# Side-chain swaps in a minibinder against a DUF4442 domain-containing protein

The target is a DUF4442 domain-containing protein from Flavobacteriales.

Target sequence: MDHERGRHAIPSRGASWRRSIGPGVKTGALFQRALQSARSGRLTMFSRLMQEVVPFNRPHRIRVVDLSADQCKVLLPWRRRNLNHVGTMHACALATAAEYASGLCLLNAMEHQQVRLVMANLNITYPRRAQSACTAVAKLDSQHLADILAQLDKEGRGAFVLKAQVKNADNEVVASAEITWHLKRLSA

Starting binder sequence: GSYTPEQVEDMLDALDRVDEAVRAYKHDNAGDSKARRDSIEALSIIDALSFELDDMQEAAQAAAN

In silico complex, binder last:
């Protein structure tokens, strides 16, 4: 599936790459402690610790319900704080869940590597209004991961697109996202 | 005996306020290891209750469909 591997990677813009890098999430001691709790089966504790790592997400009460080698699922709960003015799920709450699932999927695949991850682009569409709790799912198959690691080995950084779908309680798609992540390996 | 959706949302809002208070206490007592441990335990209990209430709302919405 060689040409599909290229579809998930955005060509690096060598000289301009540094100008597009903004503040981002660095993997540090707190994140590593959070990962240990997830790997020991304590996803509630992982979700708790991640509220400290990403405080912006805390008011949304997003729960990580699956964090595996090739997938991340998060639950965006039905709460007043997540609703828009007409009583349906706020578009930005859906976007937050989608990018969160995709960023966690990527960070979990990096394991013990020291990396900086920052969102460079979020392209999202909303085919349906969401009137229930929603689940955001992002996937990262082994070939896509291998391509990412190869570029990081050669260039130390890159821009990579992950997809996420957000579904309501009836399993209908309420948001579809493509998230471009700038990823940089940090030196020891 | 079950709770209405509005009652569940009110309980979730109250838990959010308690969460904020526990976080303020933890911050104000950052040098106290017992206060830190107690706060982490309290926040864990708050999360468990919140997840149960979130599941209750989700089940009610699925039953309505």
């Amino acid at each position: 599936m060689d040409h599909e591997r290229g579809r998930h990677a955005i060509p690096s813009r060598g000289a301009s790459w540094r100008r597009s890098i903004g503040p981002g999430v660095k993997t540090g001691a707190l994140f590593q402690r959070a990962l240990q709790s997830a790997r020991s089966g304590r996803l509630t504790m992982f979700s708790r610790l991640m509220q400290e790592v990403v405080p912006f997400n805390r008011p949304h009460r997003i729960r990580v319900v699956d964090l595996s080698a090739d997938q991340c699922k998060v639950l965006l709960p039905w709460r007043r704080r997540n609703l828009n003015h007409v009583g349906t799920m706020h578009a930005c709450a859906l976007a937050t869940a989608a990018e969160y699932a995709s960023g966690l999927c990527l960070l979990n695949a990096m394991e013990h590597q020291q990396v900086r991850l920052v969102m460079a682009n979020l392209n999202i569409t909303y085919p349906r209004r969401a009137q229930s709790a929603c689940t955001a799912v992002a996937k990262l198959d082994s070939q896509h991961l291998a391509d990412i690691l190869a570029q990081l080995d050669k260039e130390g950084r890159g821009a990579f697109v992950l997809k996420a779908q957000v579904k309501n309680a009836d399993n209908e798609v309420v948001a579809s996202a493509e998230i471009t992540w700038h990823l940089k390996r940090l030196s020891a | 005996g079950s709770y209405t959706p509005e009652q569940v949302e009110d309980m979730l809002d109250a838990l959010d306020r308690v969460d904020e208070a526990v976080r303020a206490y933890k911050h104000d007592n950052a040098g106290d290891s017992k206060a830190r441990r107690d706060s982490i335990e309290a926040l864990s209990i708050i999360d468990a209750l919140s997840f149960e209430l979130d599941d209750m709302q989700e089940a009610a919405q699925a039953a309505a469909n």

All structures and binding outcomes described here are computed predictions rather than measurements.

## Helix 2 near target W78 and R48

In trial 1, introducing Q61S into the starting binder, the initial baseline, produces no net change in predicted binding. Binder Q61 rests against target W78 and S132 and hydrogen-bonds to the backbone of target Q131, whereas the shorter serine only grazes W78 and Q131. The glutamine's contacts therefore appear to add little in this background. The baseline keeps Q61.

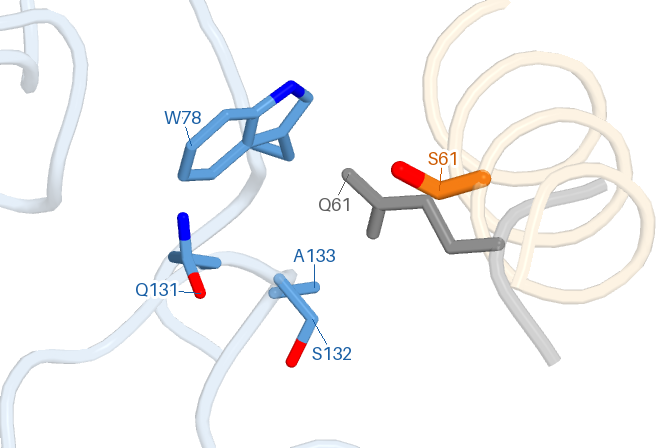
The Q61S swap near target W78, Q131, S132 and A133, with the old side chain in gray, the new one in orange and target residues in blue. Dashes in these pictures mark polar contacts in a single prediction; the description keeps to bonds found in a majority of the models.

In trial 2, D47E yields a binder expected to bind the target no differently from the baseline. Either acid lies against target R48 and forms a salt bridge with target R61, and the longer glutamate adds a hydrogen bond to target Q51. The site seems to accept a carboxylate at either length, with no evident benefit from the extra bond. Binder D47 stays.

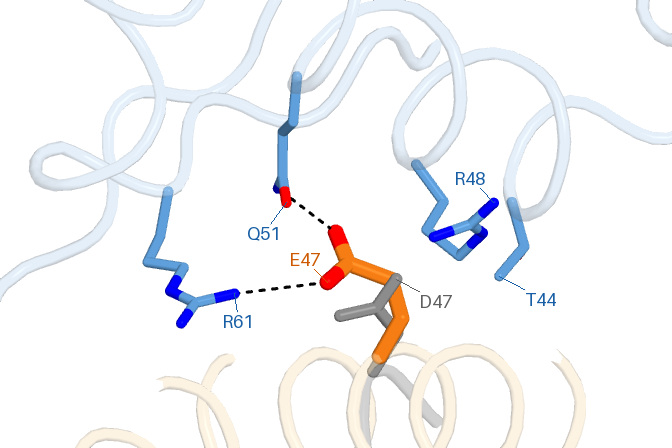
The D47E swap, shown with target T44, R48, Q51 and R61.

## Helix 1 along target R61, R79 and R80

In trial 3, grafting D16R onto the baseline greatly loosens its predicted grip on the target. Binder D16 forms salt bridges with target loop residues R61 and R79. The arginine variant cannot be placed reliably on the target, so its contacts are unknown. The likely cause of the loss is that a positive side chain is repelled by the same arginines that attract the aspartate. The swap is not kept.

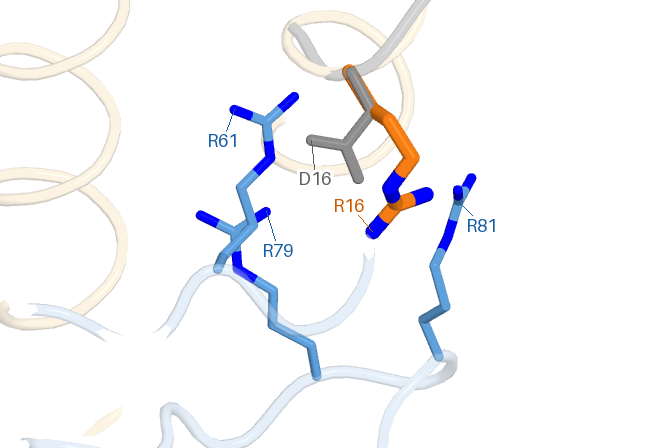
The D16R variant laid onto the baseline's pose, with target R61, R79 and R81.

Following E9L in trial 4, the target is predicted to be bound better than by the baseline. Binder E9 leans on target R80 and pairs with its charge. Leucine gives up that salt bridge but spreads its packing across target W78, R79 and R80. Elsewhere, binder E6 gains a salt bridge to target R80, and binder S50 gains a hydrogen bond to target R79.

A tryptophan ring and the hydrocarbon stems of arginines offer nonpolar surface even in a positively charged region, which plausibly explains why leucine suits this position. E9L is carried into the baseline.

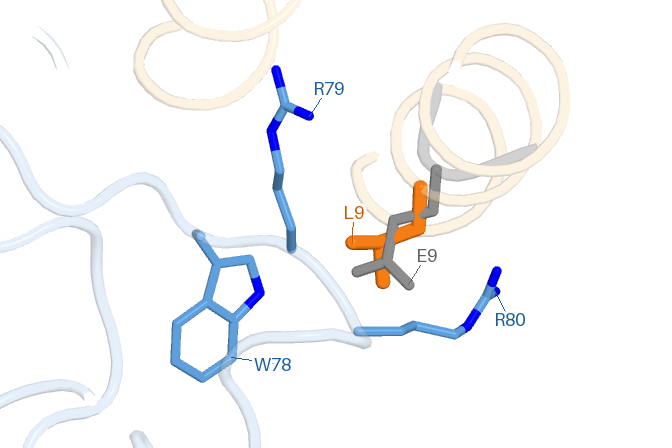
The E9L swap beside target W78, R79 and R80.

## Positions facing target R48 and R80

For S44G in trial 5, the bottom line is that predicted binding is unaffected. Binder S44, on helix 2, makes only glancing contact with target R48, and glycine does the same. The serine hydroxyl seems to contribute little to the interface, and the baseline is unchanged.

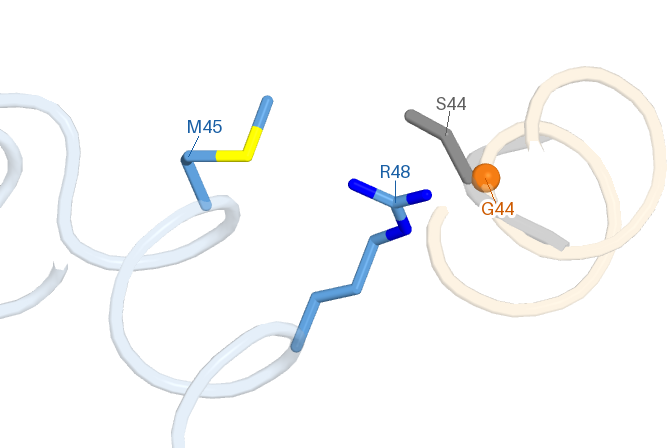
The S44G swap, shown with target M45 and R48.

In trial 6, the computed consequence of D10L is greatly weakened binding. Binder D10, on helix 1, forms a salt bridge with target R80 that leucine cannot make. No dependable bound arrangement emerges for the variant, so attributing the loss to that charge pair is an inference. The contrast with binder position 9 is useful: adjacent acids can contact the same arginine yet respond in opposite ways to leucine. The baseline retains D10.

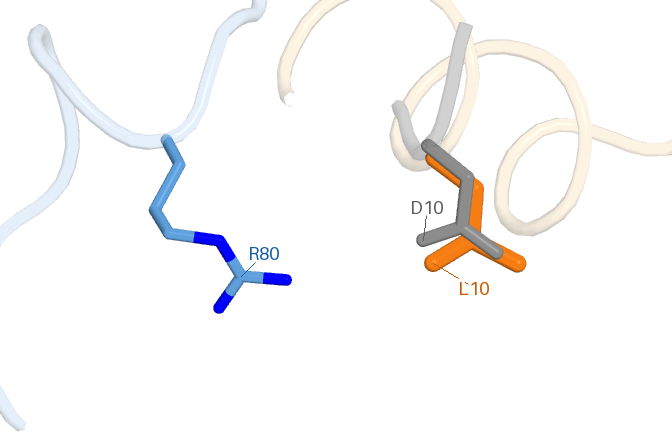
The D10L swap, shown with target R80.

## Around target L75, W78 and A133

Introduced into the baseline in trial 7, L12Q produces a predicted gain in binding. Binder L12, on helix 1, sits against target R79. Glutamine preserves this packing and adds a hydrogen bond to the backbone of target W78. The gain probably comes from its amide, which can engage a polar main-chain group in the target loop as leucine cannot. The baseline becomes E9L+L12Q.

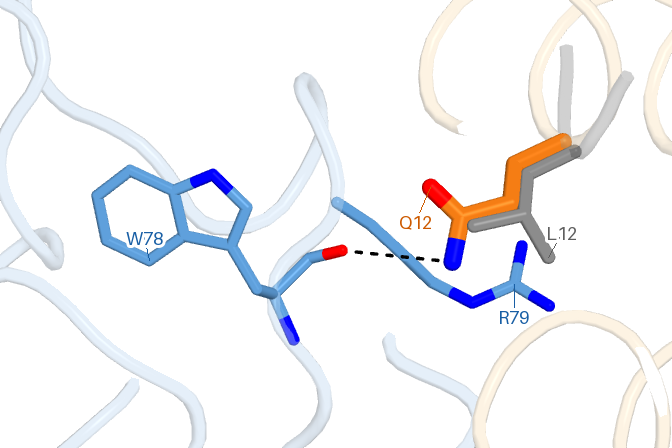
The L12Q swap beside target W78 and R79.

In trial 8, E58I makes the binder hold the target better, according to the prediction. Binder E58, on helix 2, touches target L75 in a strand and A133 in a loop, and isoleucine has the same partners. Nearby, binder Q57 gains a hydrogen bond to the backbone of target W78, and binder Q61 gains another to the backbone of target A133.

The nonpolar side chains of L75 and A133 offer a carboxylate nothing in return for the water it sheds on approach. Isoleucine is probably a better match, and it may also help seat the neighboring glutamines. The baseline becomes E9L+L12Q+E58I.

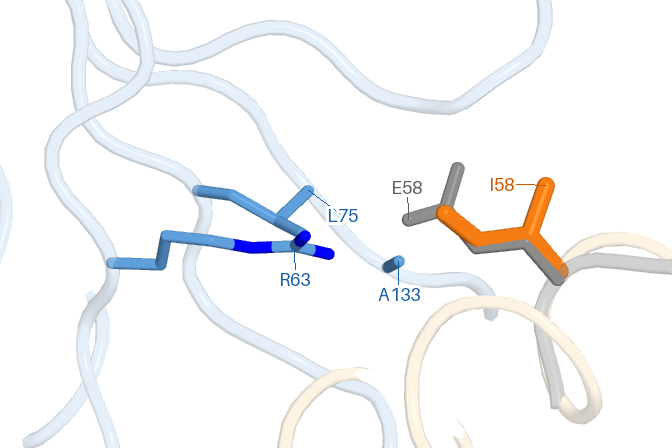
The E58I swap, shown with target R63, L75 and A133.

Grafting I58Q onto this baseline in trial 9 loosens its modelled grip. Glutamine still meets target A133 but loses target L75, and the hydrogen bonds that binder Q57 and Q61 acquire in trial 8 disappear. Since both glutamate and neutral glutamine fare worse than isoleucine, the position appears to need a nonpolar side chain, beyond the mere absence of charge. Binder I58 is retained.

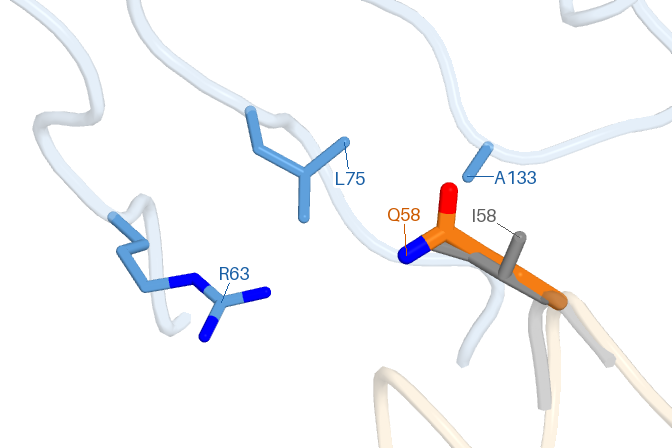
The I58Q swap, shown with target R63, L75 and A133.

## Helix 2 along target R48 and R63

With F51Y in trial 10, the target is expected to be bound about as well as by the baseline. Binder F51 lies across target T44, S47 and R63. Tyrosine keeps the contacts with T44 and R63 but not S47, and binder Q57 loses its hydrogen bond to the target W78 backbone. Either aromatic ring seems adequate. The result also suggests that the Q57 bond alone does not explain trials 8 and 9. Binder F51 stays.

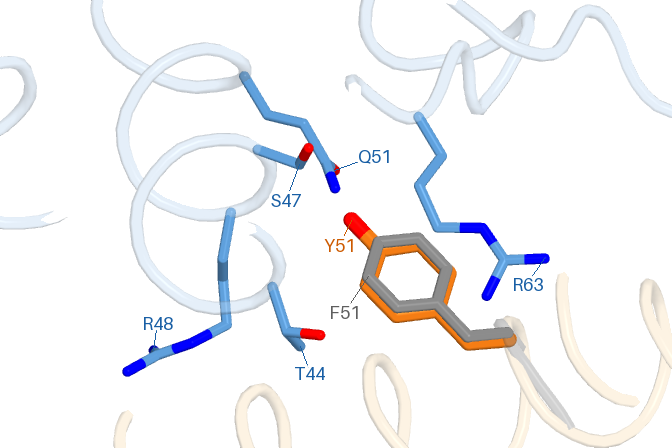
The F51Y swap among target T44, S47, R48, Q51 and R63.

Trial 11 repeats S44G on the current baseline, and the upshot is again unaffected predicted binding. Serine and glycine each merely brush target R48. The swaps adopted since trial 5 apparently give this binder position no larger role, and it remains serine.

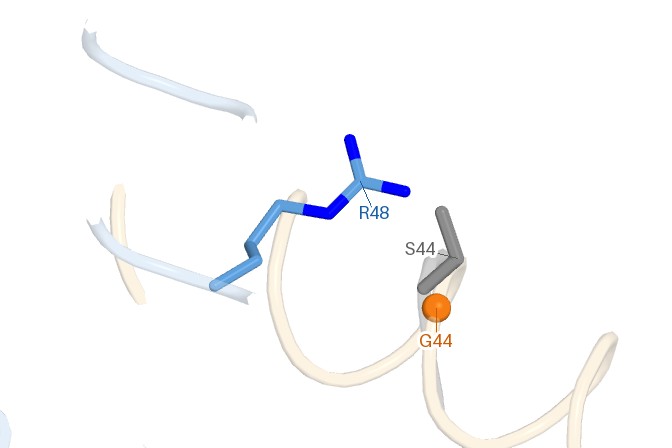
The S44G swap next to target R48.

In trial 12, the predicted consequence of D55R is preserved binding. Binder D55 forms a salt bridge with target R63, while arginine finds no lasting partner on the target. Binder F51 also loses its packing against target T44 and S47, and binder I58 loses contact with target L75. However, binder D47 gains a salt bridge and a backbone hydrogen bond with target R63.

This handover of R63 to another acid may explain why charge reversal is tolerated here, unlike at binder position 16. The baseline keeps D55.

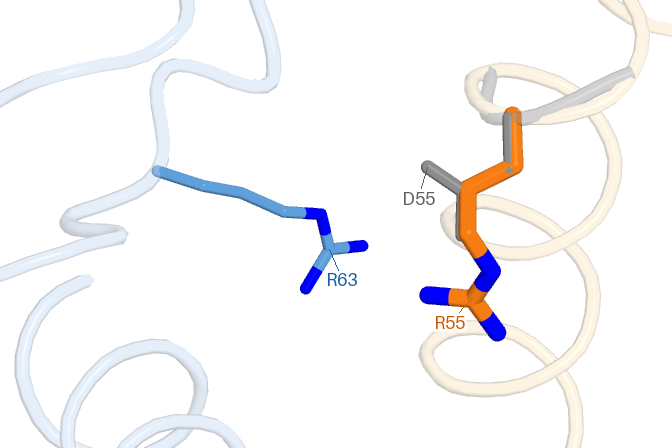
The D55R swap, shown with target R63.

Introducing S50D in trial 13 produces a loss in computed binding relative to the baseline. Binder S50 hydrogen-bonds to target R79. Aspartate instead forms salt bridges with target R63 and R79, while binder I58 loses its packing against target L75.

These contacts do not readily explain the result, because the new charge pairs look favorable and the same packing is lost without penalty in trial 12. One possibility is the cost of placing another negative charge between binder D47 and D54. The baseline retains S50.

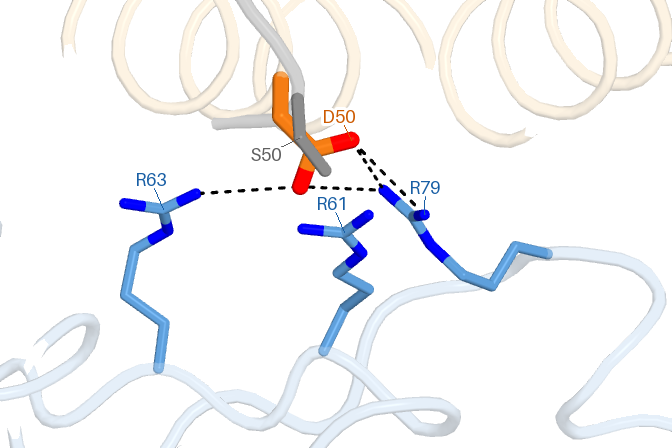
The S50D swap among target R61, R63 and R79.

In trial 14, S44Q gives a binder predicted to bind no differently from the baseline. Despite its greater length, glutamine only skims target R48, as serine does. Together with the glycine trials, this suggests that binder position 44 is too peripheral for these side chains to matter. The swap is not adopted.

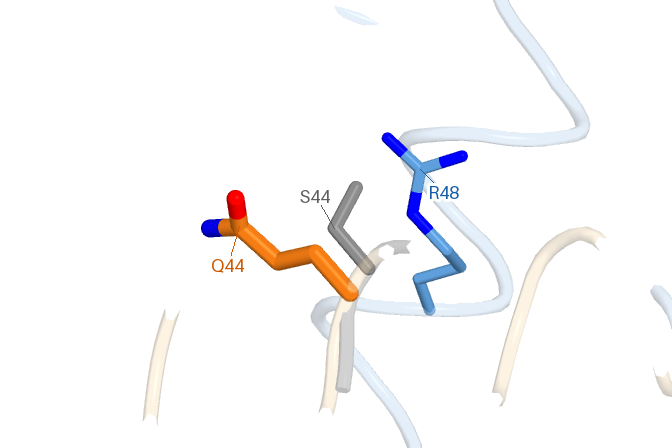
The S44Q swap next to target R48.

## Helix 1 beside target W78 to L83

In trial 15, grafting L9M onto the baseline leaves its predicted grip about the same. Methionine covers target W78, R79 and R80 as leucine does and also reaches target L83, while binder E6 loses its salt bridge to target R80. These changes may offset each other, or both may be minor. The result fits a preference for a sizeable nonpolar side chain at this position, and binder L9 stays.

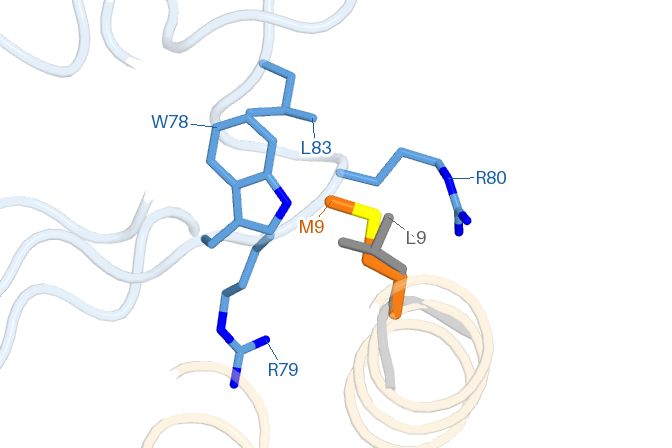
The L9M swap beside target W78, R79, R80 and L83.

## The whole interface

The best design is E9L+L12Q+E58I, which is predicted to bind far better than the starting binder and has a confidently modelled interface.

Final binder sequence: GSYTPEQVLDMQDALDRVDEAVRAYKHDNAGDSKARRDSIEALSIIDALSFELDDMQIAAQAAAN

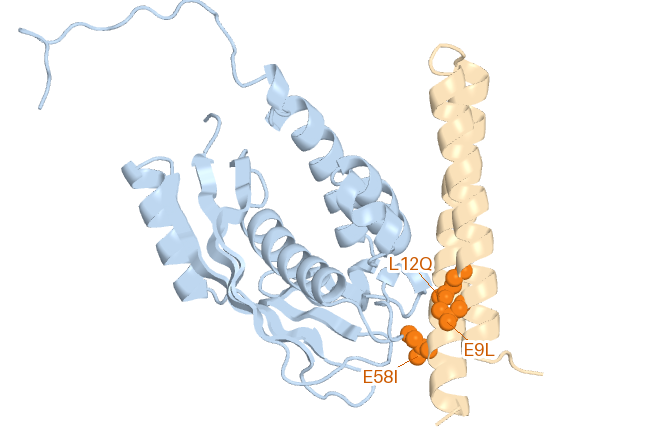
The whole final complex, with the target in pale blue, the binder in pale orange and the side chains changed by E9L+L12Q+E58I as orange spheres.

The predictions favor a binder that meets this arginine-rich surface with well-placed acids. The strongest evidence is for binder D10, paired with target R80, and binder D16, paired with target R61 and R79. Binder E6, D13, D19, E20, D47, D54 and D55 also form salt bridges to target arginines in the final model. Of these, only positions 47 and 55 are varied directly: the former accepts glutamate, and the latter even tolerates arginine.

Alongside the acids, the predictions favor nonpolar packing: leucine or methionine at binder position 9 against target W78, R79 and R80, and isoleucine at binder position 58 against target L75 and A133. Phenylalanine and tyrosine serve about equally at binder position 51. Along the target's W78–R79 loop, neutral hydrogen-bonding side chains do well, namely glutamine at binder position 12 and serine at 50. Binder positions 44 and 61 are insensitive to the swaps tried.

The changes to avoid most are arginine at binder position 16 and leucine at 10, each of which removes an acid at a large predicted cost. Also disfavored are glutamate at binder position 9, leucine at 12, aspartate at 50, and glutamate or glutamine at 58. Even on so positive a surface, an added salt bridge does not guarantee better predicted binding, so each side chain needs to suit its immediate surroundings.